Researcher: The target is a DUF2922 domain-containing protein from Anoxybacillus: MKTLELQFVNEEGKTVRLSVDAPRDDVTQIQVANVMDVIIAANVFPSSGGDLMGKKGARLIDTTVTEWTFM

The starting binder is an antibody Fv: VH: QVQLVQSGAEVKKPGSSVKVSCKASGGDIDDLLLSWVRQAPGQGLEYLGEVFDAIRLANYNKKFKGRVTITADKSTSTAYMELSSLRSEDTAVYYCARLSLDKRTRSINLDYWGQGTMVTVSS VL: DVVMTQSPLSLPVTLGQPASISCRSSQSLVNSYGDNQLNWFQQRPGQSPRRLIYKASNRASGVPDRFSGSGSGTDFTLKISRVEAEDVGVYYCMQTRQGPYTFGQGTKLEIK

Co-folded model of the target and the binder:
């Protein structure tokens, strides 16, 4: 299961995280950086510490779960 | 340059759903960001939401809570807007529009609009 | 939500005369970079909206220079220096300062 975590910095200097489940398999660093710039400019995701001001980073998290069920 | 072509007009009964498509072509459409706007007959414009296709992120106007779904398919360069539980007040022309970033000015522009799709909800 | 209020809502104008449309927002549209996030659109009869002005005062590509925008903060104006027949339609201001994006009610420009 893949999750894409976007990390922004707001006006107060605090990290704001936006998580996207099941991102496209072919997402690239350049595409992520470009979309983050659009998100900053669009300002459609509010932050309690003011506007999003910059990109801090991003993580593509791939989780594998092995499950055992017992009665 | 970029062209947005929408699916044809639809007539729907109350309580049903509608799915409108918006196909982008021409120009550079990488990292396409599409939004949806509607206009009831004789009324003004109302913003529904957007999709950030590159990362499969959609965001919606809370006014339409739970009734609107915006998706995109990069392989066909097509975005979709689905509106469920239709009511007569949902009768409107539905537009897709491209959101673009002007990097020099850090501004969001709705530069390209589809031709509109008339959705009529009638008993 | 940011409320956008236009005036007048109906604007009959004689060909060749100037026209002026006011737009007021319920809060400042200035972003953290000092730019006014205010747009003007033209919708001719039977057509999709067309962007005229962005960032309050910048004309979009292909827009005649008889169209100009001004204002800052909460008060904005669209001016047409000489109205032509092709200018008939409805004009909308739209804020992109924050989501959800919102439009004014529209101003219907007609030739009298």
């Amino acid at each position: 299961m893949k999750t894409l975590e976007l990390q922004f910095v707001n006006e107060e200097g605090k990290t704001v995280r936006l998580s996207v489940d099941a991102p496209r398999d072919d997402v690239t660093q350049i595409q992520v950086a470009n979309v983050m710039d659009v998100i900053i400019a669009a300002n459609v995701f509010p932050s309690s510490g003011g506007d999003l001001m910059g990109k801090k980073g991003a993580r593509l998290i791939d989780t594998t779960v092995t499950e055992w069920t017992f009665m | 340059q970029v062209q947005l072509v929408q699916s044809g007009a639809e007539v729907k009964k109350p309580g049903s759903s509608v799915k409108v498509s918006c196909k982008a072509s021409g120009g550079d459409i990488d990292d396409l960001l599409l939004s949806w706007v509607r206009q009831a007959p004789g009324q003004g414009l109302e913003y529904l939401g957007e999709v950030f296709d590159a990362i499969r992120l959609a965001n919606y106007n809370k006014k339409f809570k739970g009734r609107v779904t915006i998706t995109a398919d990069k392989s066909t360069s097509t975005a979709y807007m689905e509106l469920s539980s239709l009511r007569s007040e949902d009768t409107a022309v539905y537009y897709c529009a491209r959101l673009s970033l002007d990097k020099r000015t850090r501004s969001i522009n709705l530069d390209y609009w589809g031709q509109g799709t008339m959705v009529t909800v009638s008993s | 939500d940011v409320v956008m209020t236009q005036s007048p809502l109906s604007l009959p104008v004689t060909l060749g005369q100037p026209a002026s449309i006011s737009c007021r927002s319920s809060q400042s549209l200035v972003n953290s970079y000092g730019d006014n996030q205010l747009n003007w659109f033209q919708q001719r009869p039977g057509q999709s909206p067309r962007r005229l002005i962005y960032k309050a005062s910048n004309r979009a590509s292909g827009v005649p220079d008889r169209f100009s925008g001004s204002g800052s903060g909460t008060d904005f104006t669209l001016k047409i220096s000489r109205v032509e027949a092709e200018d008939v339609g409805v004009y909308y201001c739209m804020q992109t300062r924050q989501g959800p994006y919102t439009f004014g009610q529209g101003t219907k420009l007609e030739i009298k």

Where do they meet?

Modeller: Every structure and binding effect described here is computed, not measured. Numbering runs sequentially along each chain. The heavy chain covers a hydrophobic patch formed by target V35, V38, I39, A41 and A42 on a helix, with V44 and F45 in the following loop. Target R24 and D37 add charges nearby. The light chain meets target A42, N43, V44, E11, D51 and M53. The starting design is our first baseline.

Researcher: Heavy I108, in CDR-H3, rests against target A41 and A42. What does I108→V do?

Modeller: The variant ranks level with the baseline and is not kept. Valine reaches both alanines, so isoleucine's extra carbon seems dispensable.

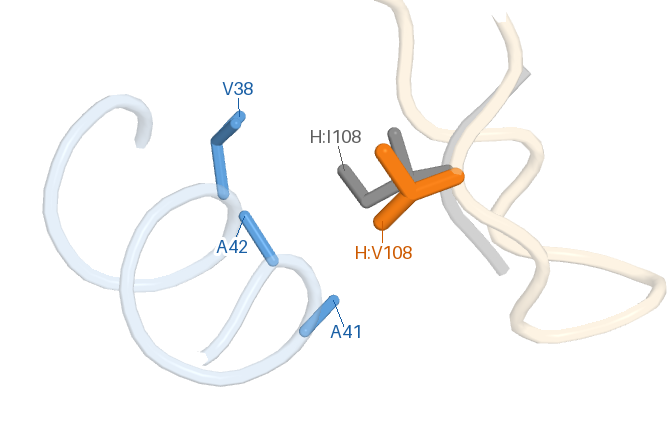
Heavy I108→V beside target V38, A41 and A42, with the old side chain gray, the new one orange and target residues blue. Throughout, dashed lines are the polar contacts of just the one model drawn; the discussion ignores those that don't recur across predictions.

Researcher: And heavy F52→S/L101→R? In CDR-H2, F52 touches target V35, V38, I39 and V44, while heavy L101 in CDR-H3 touches target D37, V38 and A41.

Modeller: The ranking hardly moves, and the baseline stays. Serine retains only target V35, while arginine leaves V38 and forms a salt bridge with D37. The new charge pair may offset the lost hydrophobic contact, but the effects are not separated.

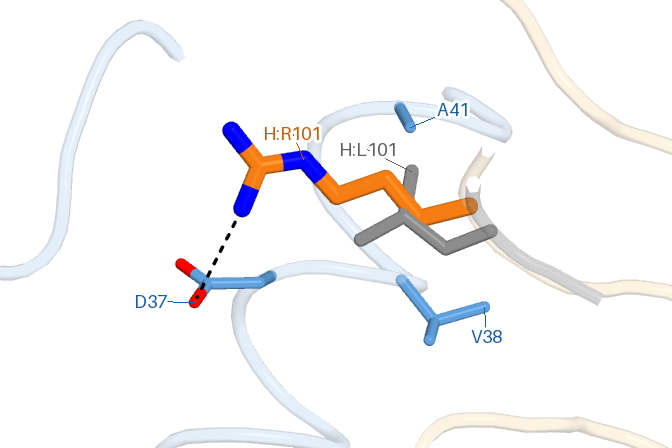
Heavy L101→R with target D37, V38 and A41.

Researcher: Heavy D53 forms a salt bridge with target R24. Light Y101, in CDR-L3, lies against target A42 and V44 and hydrogen-bonds to the A42 backbone. What about heavy D53→P/light Y101→W?

Modeller: It is about even, so neither is adopted. Tryptophan preserves tyrosine's contacts. The proline backbone hydrogen-bonds to target R24, and heavy D30 takes over the salt bridge, which may explain why so little changes.

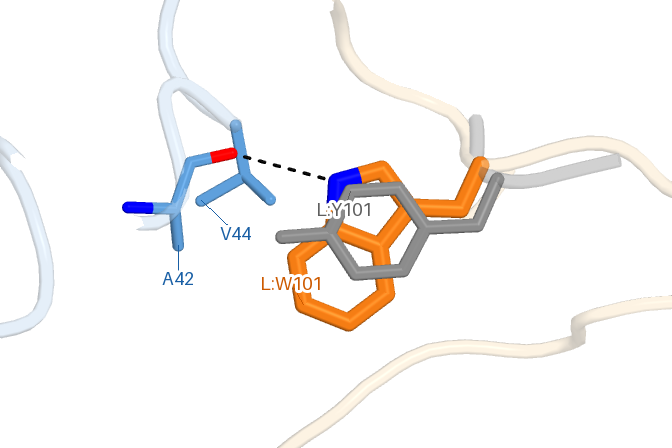
Light Y101→W with target A42 and V44.

Researcher: In CDR-L1, light S32 hydrogen-bonds to target E11 and D51, light Y33 bonds to the target M53 backbone, and both touch M53. How does S32→Y/Y33→D fare?

Modeller: Much like the baseline, which stands. The new tyrosine touches target E11 and M53 without serine's hydrogen bonds, and the aspartate has no lasting contact. These bonds apparently contribute little.

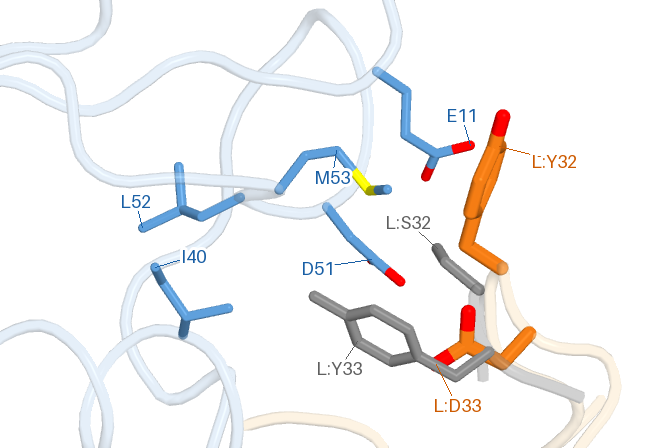
Light S32→Y/Y33→D near target E11, D51 and M53.

Researcher: What about heavy D53→P/S107→D? Heavy D53 pairs with target R24, while the serine, in CDR-H3, has no regular partner on the target.

Modeller: This variant ranks better and becomes the baseline. Proline only grazes target R24, heavy D30 again supplies the salt bridge, and heavy D107 makes no stable target contact. The contacts do not explain the gain, and neither mutation can take sole credit.

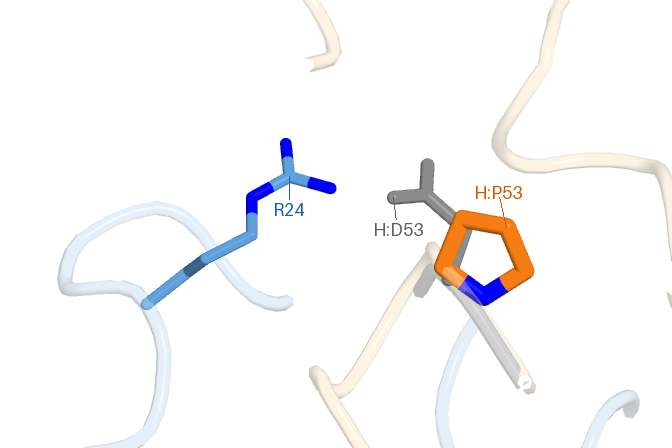
Heavy D53→P beside target R24.

Researcher: Heavy R56, in CDR-H2, lies against target R24, and heavy I108 now touches target A41. What happens with R56→W/I108→Y?

Modeller: It comes out behind in the prediction and is dropped. Tryptophan touches target P23 and R24. Tyrosine holds target A41, but heavy L101 loses its contact there. A ring at heavy 108 might crowd that neighbour, though either mutation could be responsible.

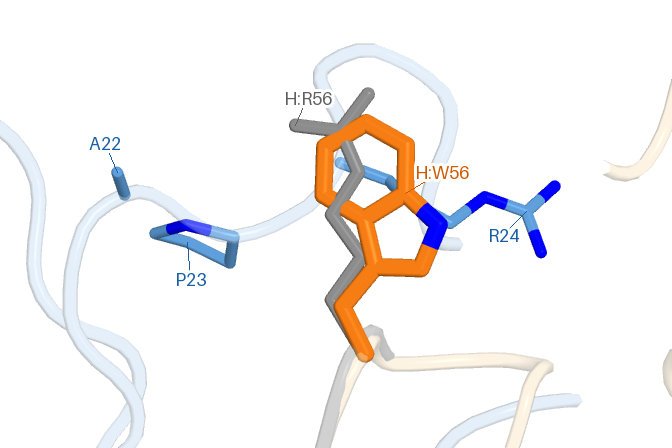
Heavy R56→W with target A22, P23 and R24.

Researcher: And heavy R56→Y alone, at that same contact with target R24?

Modeller: There is no real difference, so arginine stays. Tyrosine also lies against target R24, suggesting that an aromatic ring is tolerated here without adding anything.

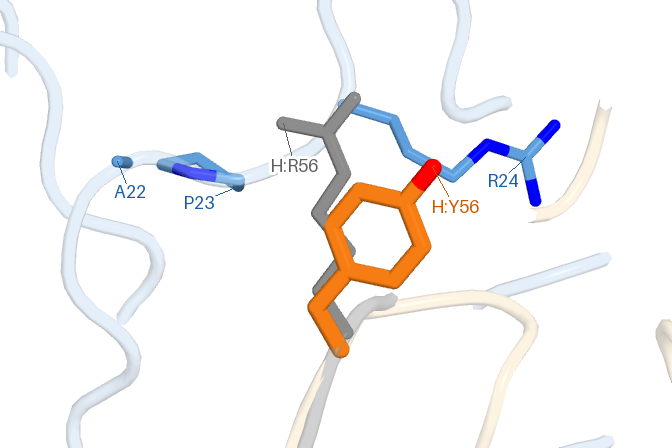
Heavy R56→Y with target A22, P23 and R24.

Researcher: Heavy P53→D/R56→S changes both the proline grazing target R24 and the arginine resting against it. Where does that rank?

Modeller: Alongside the baseline, which is retained. Aspartate takes the salt bridge back from heavy D30, while serine touches target P23 and hydrogen-bonds to the R24 backbone. Either acid seems able to serve target R24, so proline does not look essential.

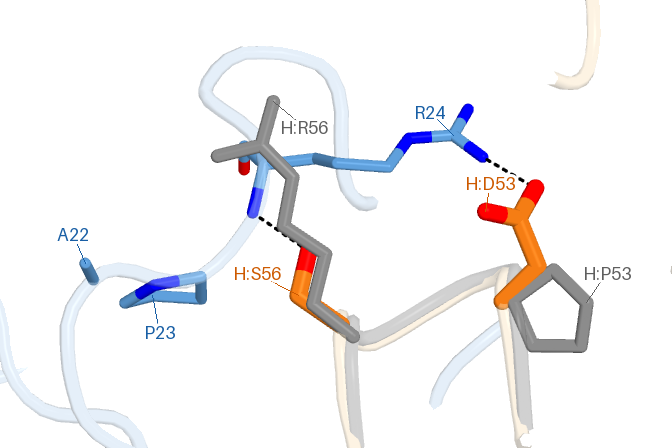
Heavy P53→D/R56→S with target A22, P23 and R24.

Researcher: Heavy E50, in CDR-H2, sits against target V44, and heavy R56 still meets target R24. What does E50→L/R56→Q give?

Modeller: The pair comes out ahead in the prediction and is carried forward. Leucine keeps the target V44 contact, now joined by heavy N59, while glutamine only skims target V20 and R24. Leucine plausibly suits valine better than a carboxylate, which is costly to shield from water. Glutamine removes a positive charge near target R24, but tyrosine did that without benefit. That points toward leucine, although it is not tested alone.

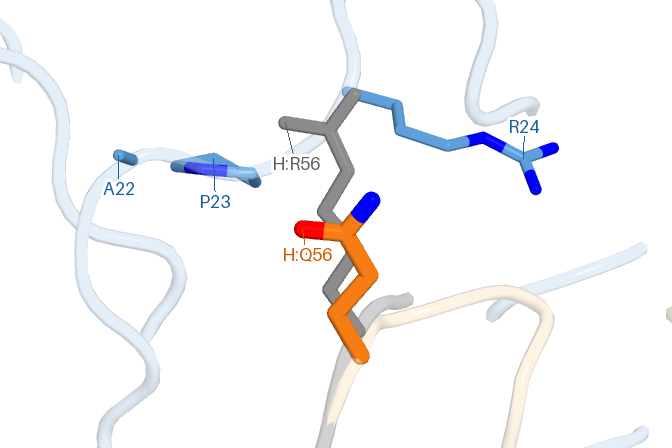
Heavy R56→Q with target A22, P23 and R24.

Researcher: Heavy L33, in CDR-H1, touches target V38. What about L33→V?

Modeller: Valine ranks better and joins the baseline. It still touches target V38, while heavy A54 gains contact with target Q31 and light Y101 with target A42. The shorter side chain may let neighbouring loops settle against the helix. That apparently outweighs heavy F52 losing target F45, and heavy D30 approaching the like charge of target D26.

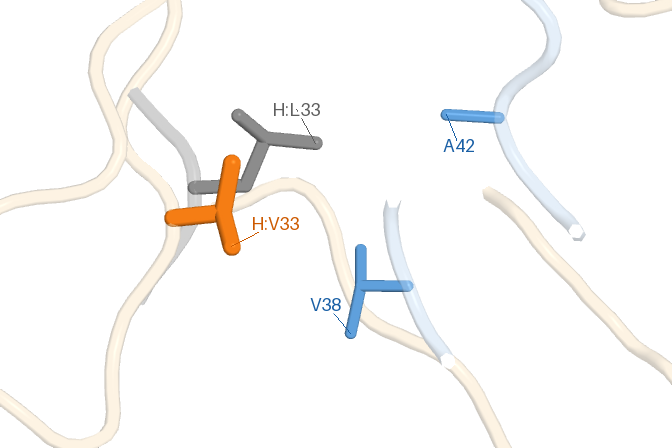
Heavy L33→V with target V38 and A42.

Researcher: Heavy A54, in CDR-H2, now rests on target Q31. How does A54→V compare?

Modeller: The two are roughly tied, and alanine remains. Valine touches the same glutamine, so its added bulk seems to fit without finding another partner.

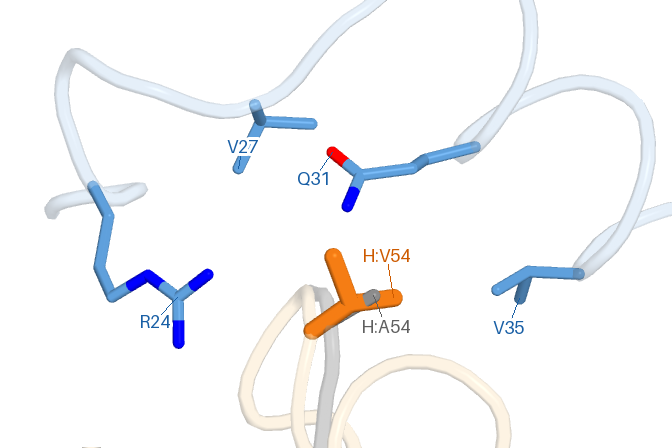
Heavy A54→V among target R24, V27, Q31 and V35.

Researcher: Light R97 has a salt bridge with target D51 and a backbone hydrogen bond to target N43. Light Y101 still holds target A42 and V44. What about R97→K/Y101→R?

Modeller: That variant ranks worse and is set aside. Lysine preserves both interactions, but arginine at light 101 loses the hydrogen bond and scarcely reaches target A42 and V44. The missing ring is the likelier cause, since a flexible, charged side chain is a poor match for those nonpolar residues.

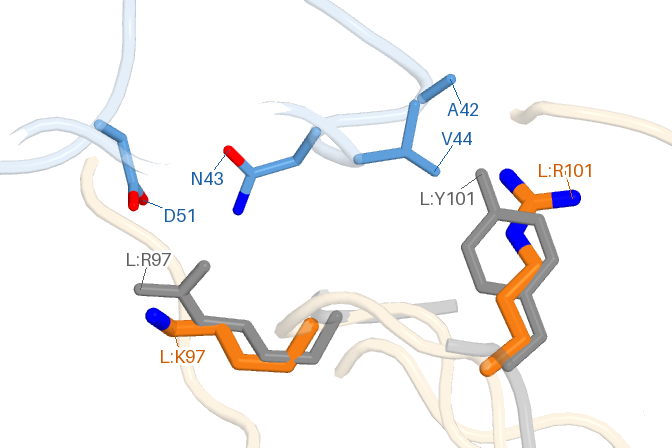
Light R97→K/Y101→R with target A42, N43, V44 and D51.

Researcher: And heavy A54→W/light Y33→F? The alanine touches target Q31, and the tyrosine now just brushes target M53.

Modeller: It comes out far behind in the prediction, so the baseline holds. Tryptophan contacts target R24, V27, Q31, V32 and V35, while phenylalanine has no persistent contact. Heavy I55 loses target L4, and light Y101 no longer nestles against target A42. Despite its many contacts, tryptophan may wedge the interface out of position. The earlier tolerance of aspartate at light 33 supports that reading without proving it.

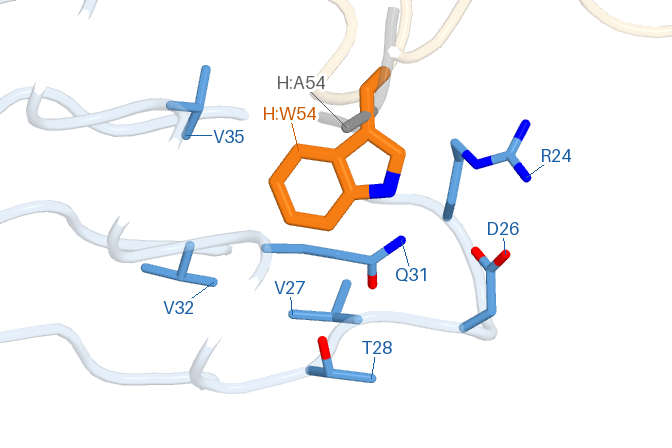
Heavy A54→W among target R24, V27, Q31, V32 and V35.

Researcher: Heavy K103, in CDR-H3, forms a salt bridge with target D37, and light Q98 lightly touches target N43. What does heavy K103→E/light Q98→R do?

Modeller: The ranking is essentially unchanged, and neither is kept. Glutamate puts a like charge near target D37, while arginine gains a salt bridge with target D51. The electrostatic loss and gain may cancel, or both may matter little.

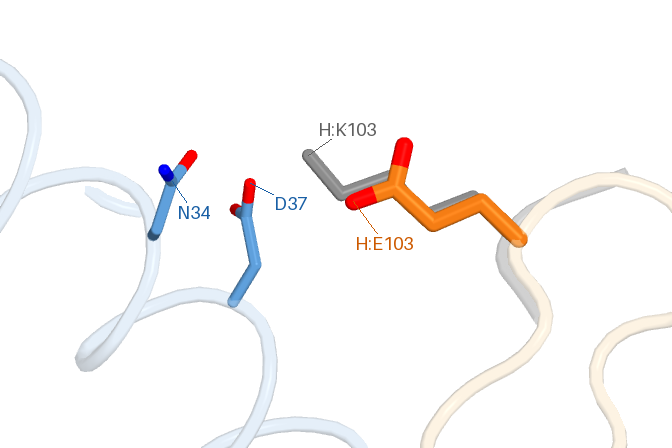
Heavy K103→E with target N34 and D37.

Researcher: The heavy P53 backbone now hydrogen-bonds to target R24, and light Y101 bonds to target A42 while covering it and V44. How about heavy P53→E/light Y101→G?

Modeller: This ranks far worse and is discarded. Glutamate makes only glancing contact with target R24, and glycine retains none of tyrosine's interactions. Since another acid, aspartate, is tolerated at heavy 53, losing the ring probably does most of the damage, though glutamate may contribute.

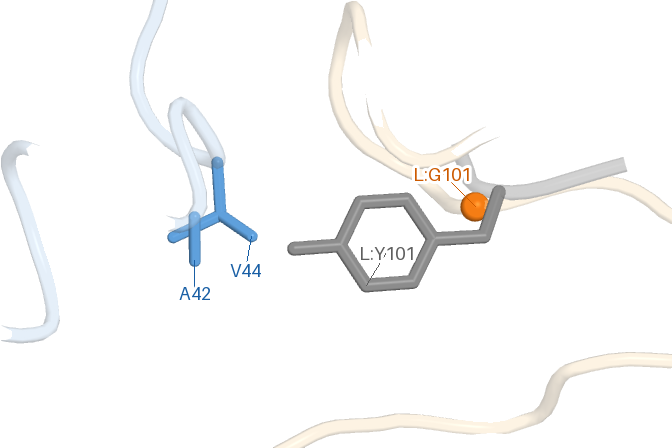
Light Y101→G with target A42 and V44.

Researcher: What about heavy I108→V/light Y101→W? Both old residues touch target A42, with isoleucine also on A41 and tyrosine on V44.

Modeller: It comes out neither ahead nor behind, leaving the baseline in place. Both replacements keep those contacts, including the hydrogen bond to target A42, although some nearby contacts shift. Tryptophan presumably substitutes because it too combines a flat ring with a hydrogen-bond donor.

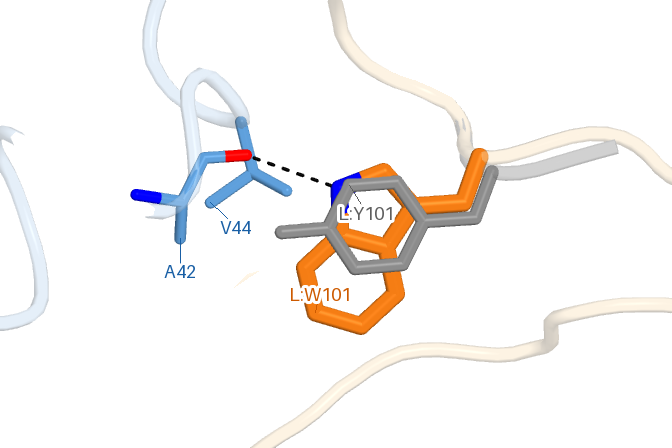
Light Y101→W beside target A42 and V44.

Researcher: Light T96, in CDR-L3, makes marginal contact with target A42. And T96→M?

Modeller: The variant ranks about the same and is not taken up. Methionine also only skirts target A42, so its extra length appears to offer nothing.

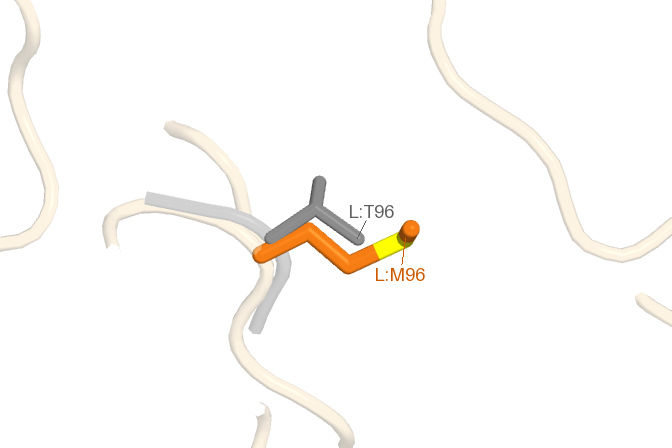
Light T96→M, with no target residue near enough to be drawn.

Researcher: Which design is best overall?

Modeller: The one carrying heavy L33→V/E50→L/D53→P/R56→Q/S107→D, with the light chain unchanged. It ranks far better than the start, and its interface is predicted with confidence. Its sequence is: VH: QVQLVQSGAEVKKPGSSVKVSCKASGGDIDDLVLSWVRQAPGQGLEYLGLVFPAIQLANYNKKFKGRVTITADKSTSTAYMELSSLRSEDTAVYYCARLSLDKRTRDINLDYWGQGTMVTVSS VL: DVVMTQSPLSLPVTLGQPASISCRSSQSLVNSYGDNQLNWFQQRPGQSPRRLIYKASNRASGVPDRFSGSGSGTDFTLKISRVEAEDVGVYYCMQTRQGPYTFGQGTKLEIK

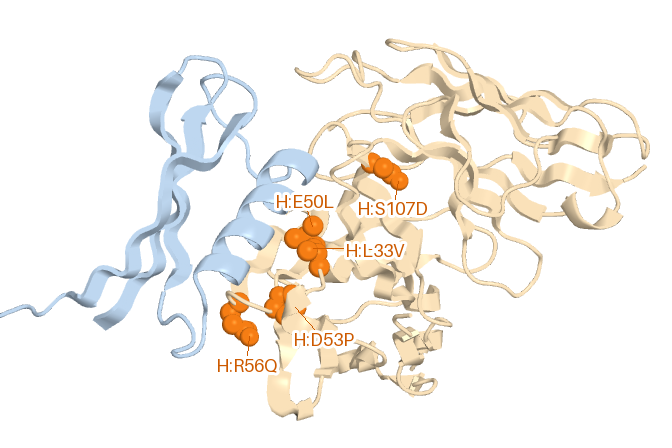
The whole final complex, with the target pale blue, the binder pale orange and side chains that differ from the start as orange spheres.

Researcher: What does this target want from a binder?

Modeller: The predictions favor closely fitted hydrophobic side chains over its nonpolar patch. Heavy V33 meets target V38 and is the only gain traced to a single mutation. Heavy L50 meets target V44, while heavy F52, I55, L57 and L101 cover the surrounding surface. Either isoleucine or valine suits heavy 108. At light 101, they favor a ring that can donate a hydrogen bond to the target A42 backbone, either tyrosine or tryptophan.

Around that core, the modelled salt bridges join heavy D30 to target R24, heavy K103 to target D37, and light R97 to target D51. Heavy 56 and light 32 and 33 appear fairly permissive. The predictions argue against arginine or glycine at light 101, tryptophan at heavy 54 and possibly tyrosine at heavy 108, although each warning comes from paired mutations. Against this helix, fit appears to matter more than bulk.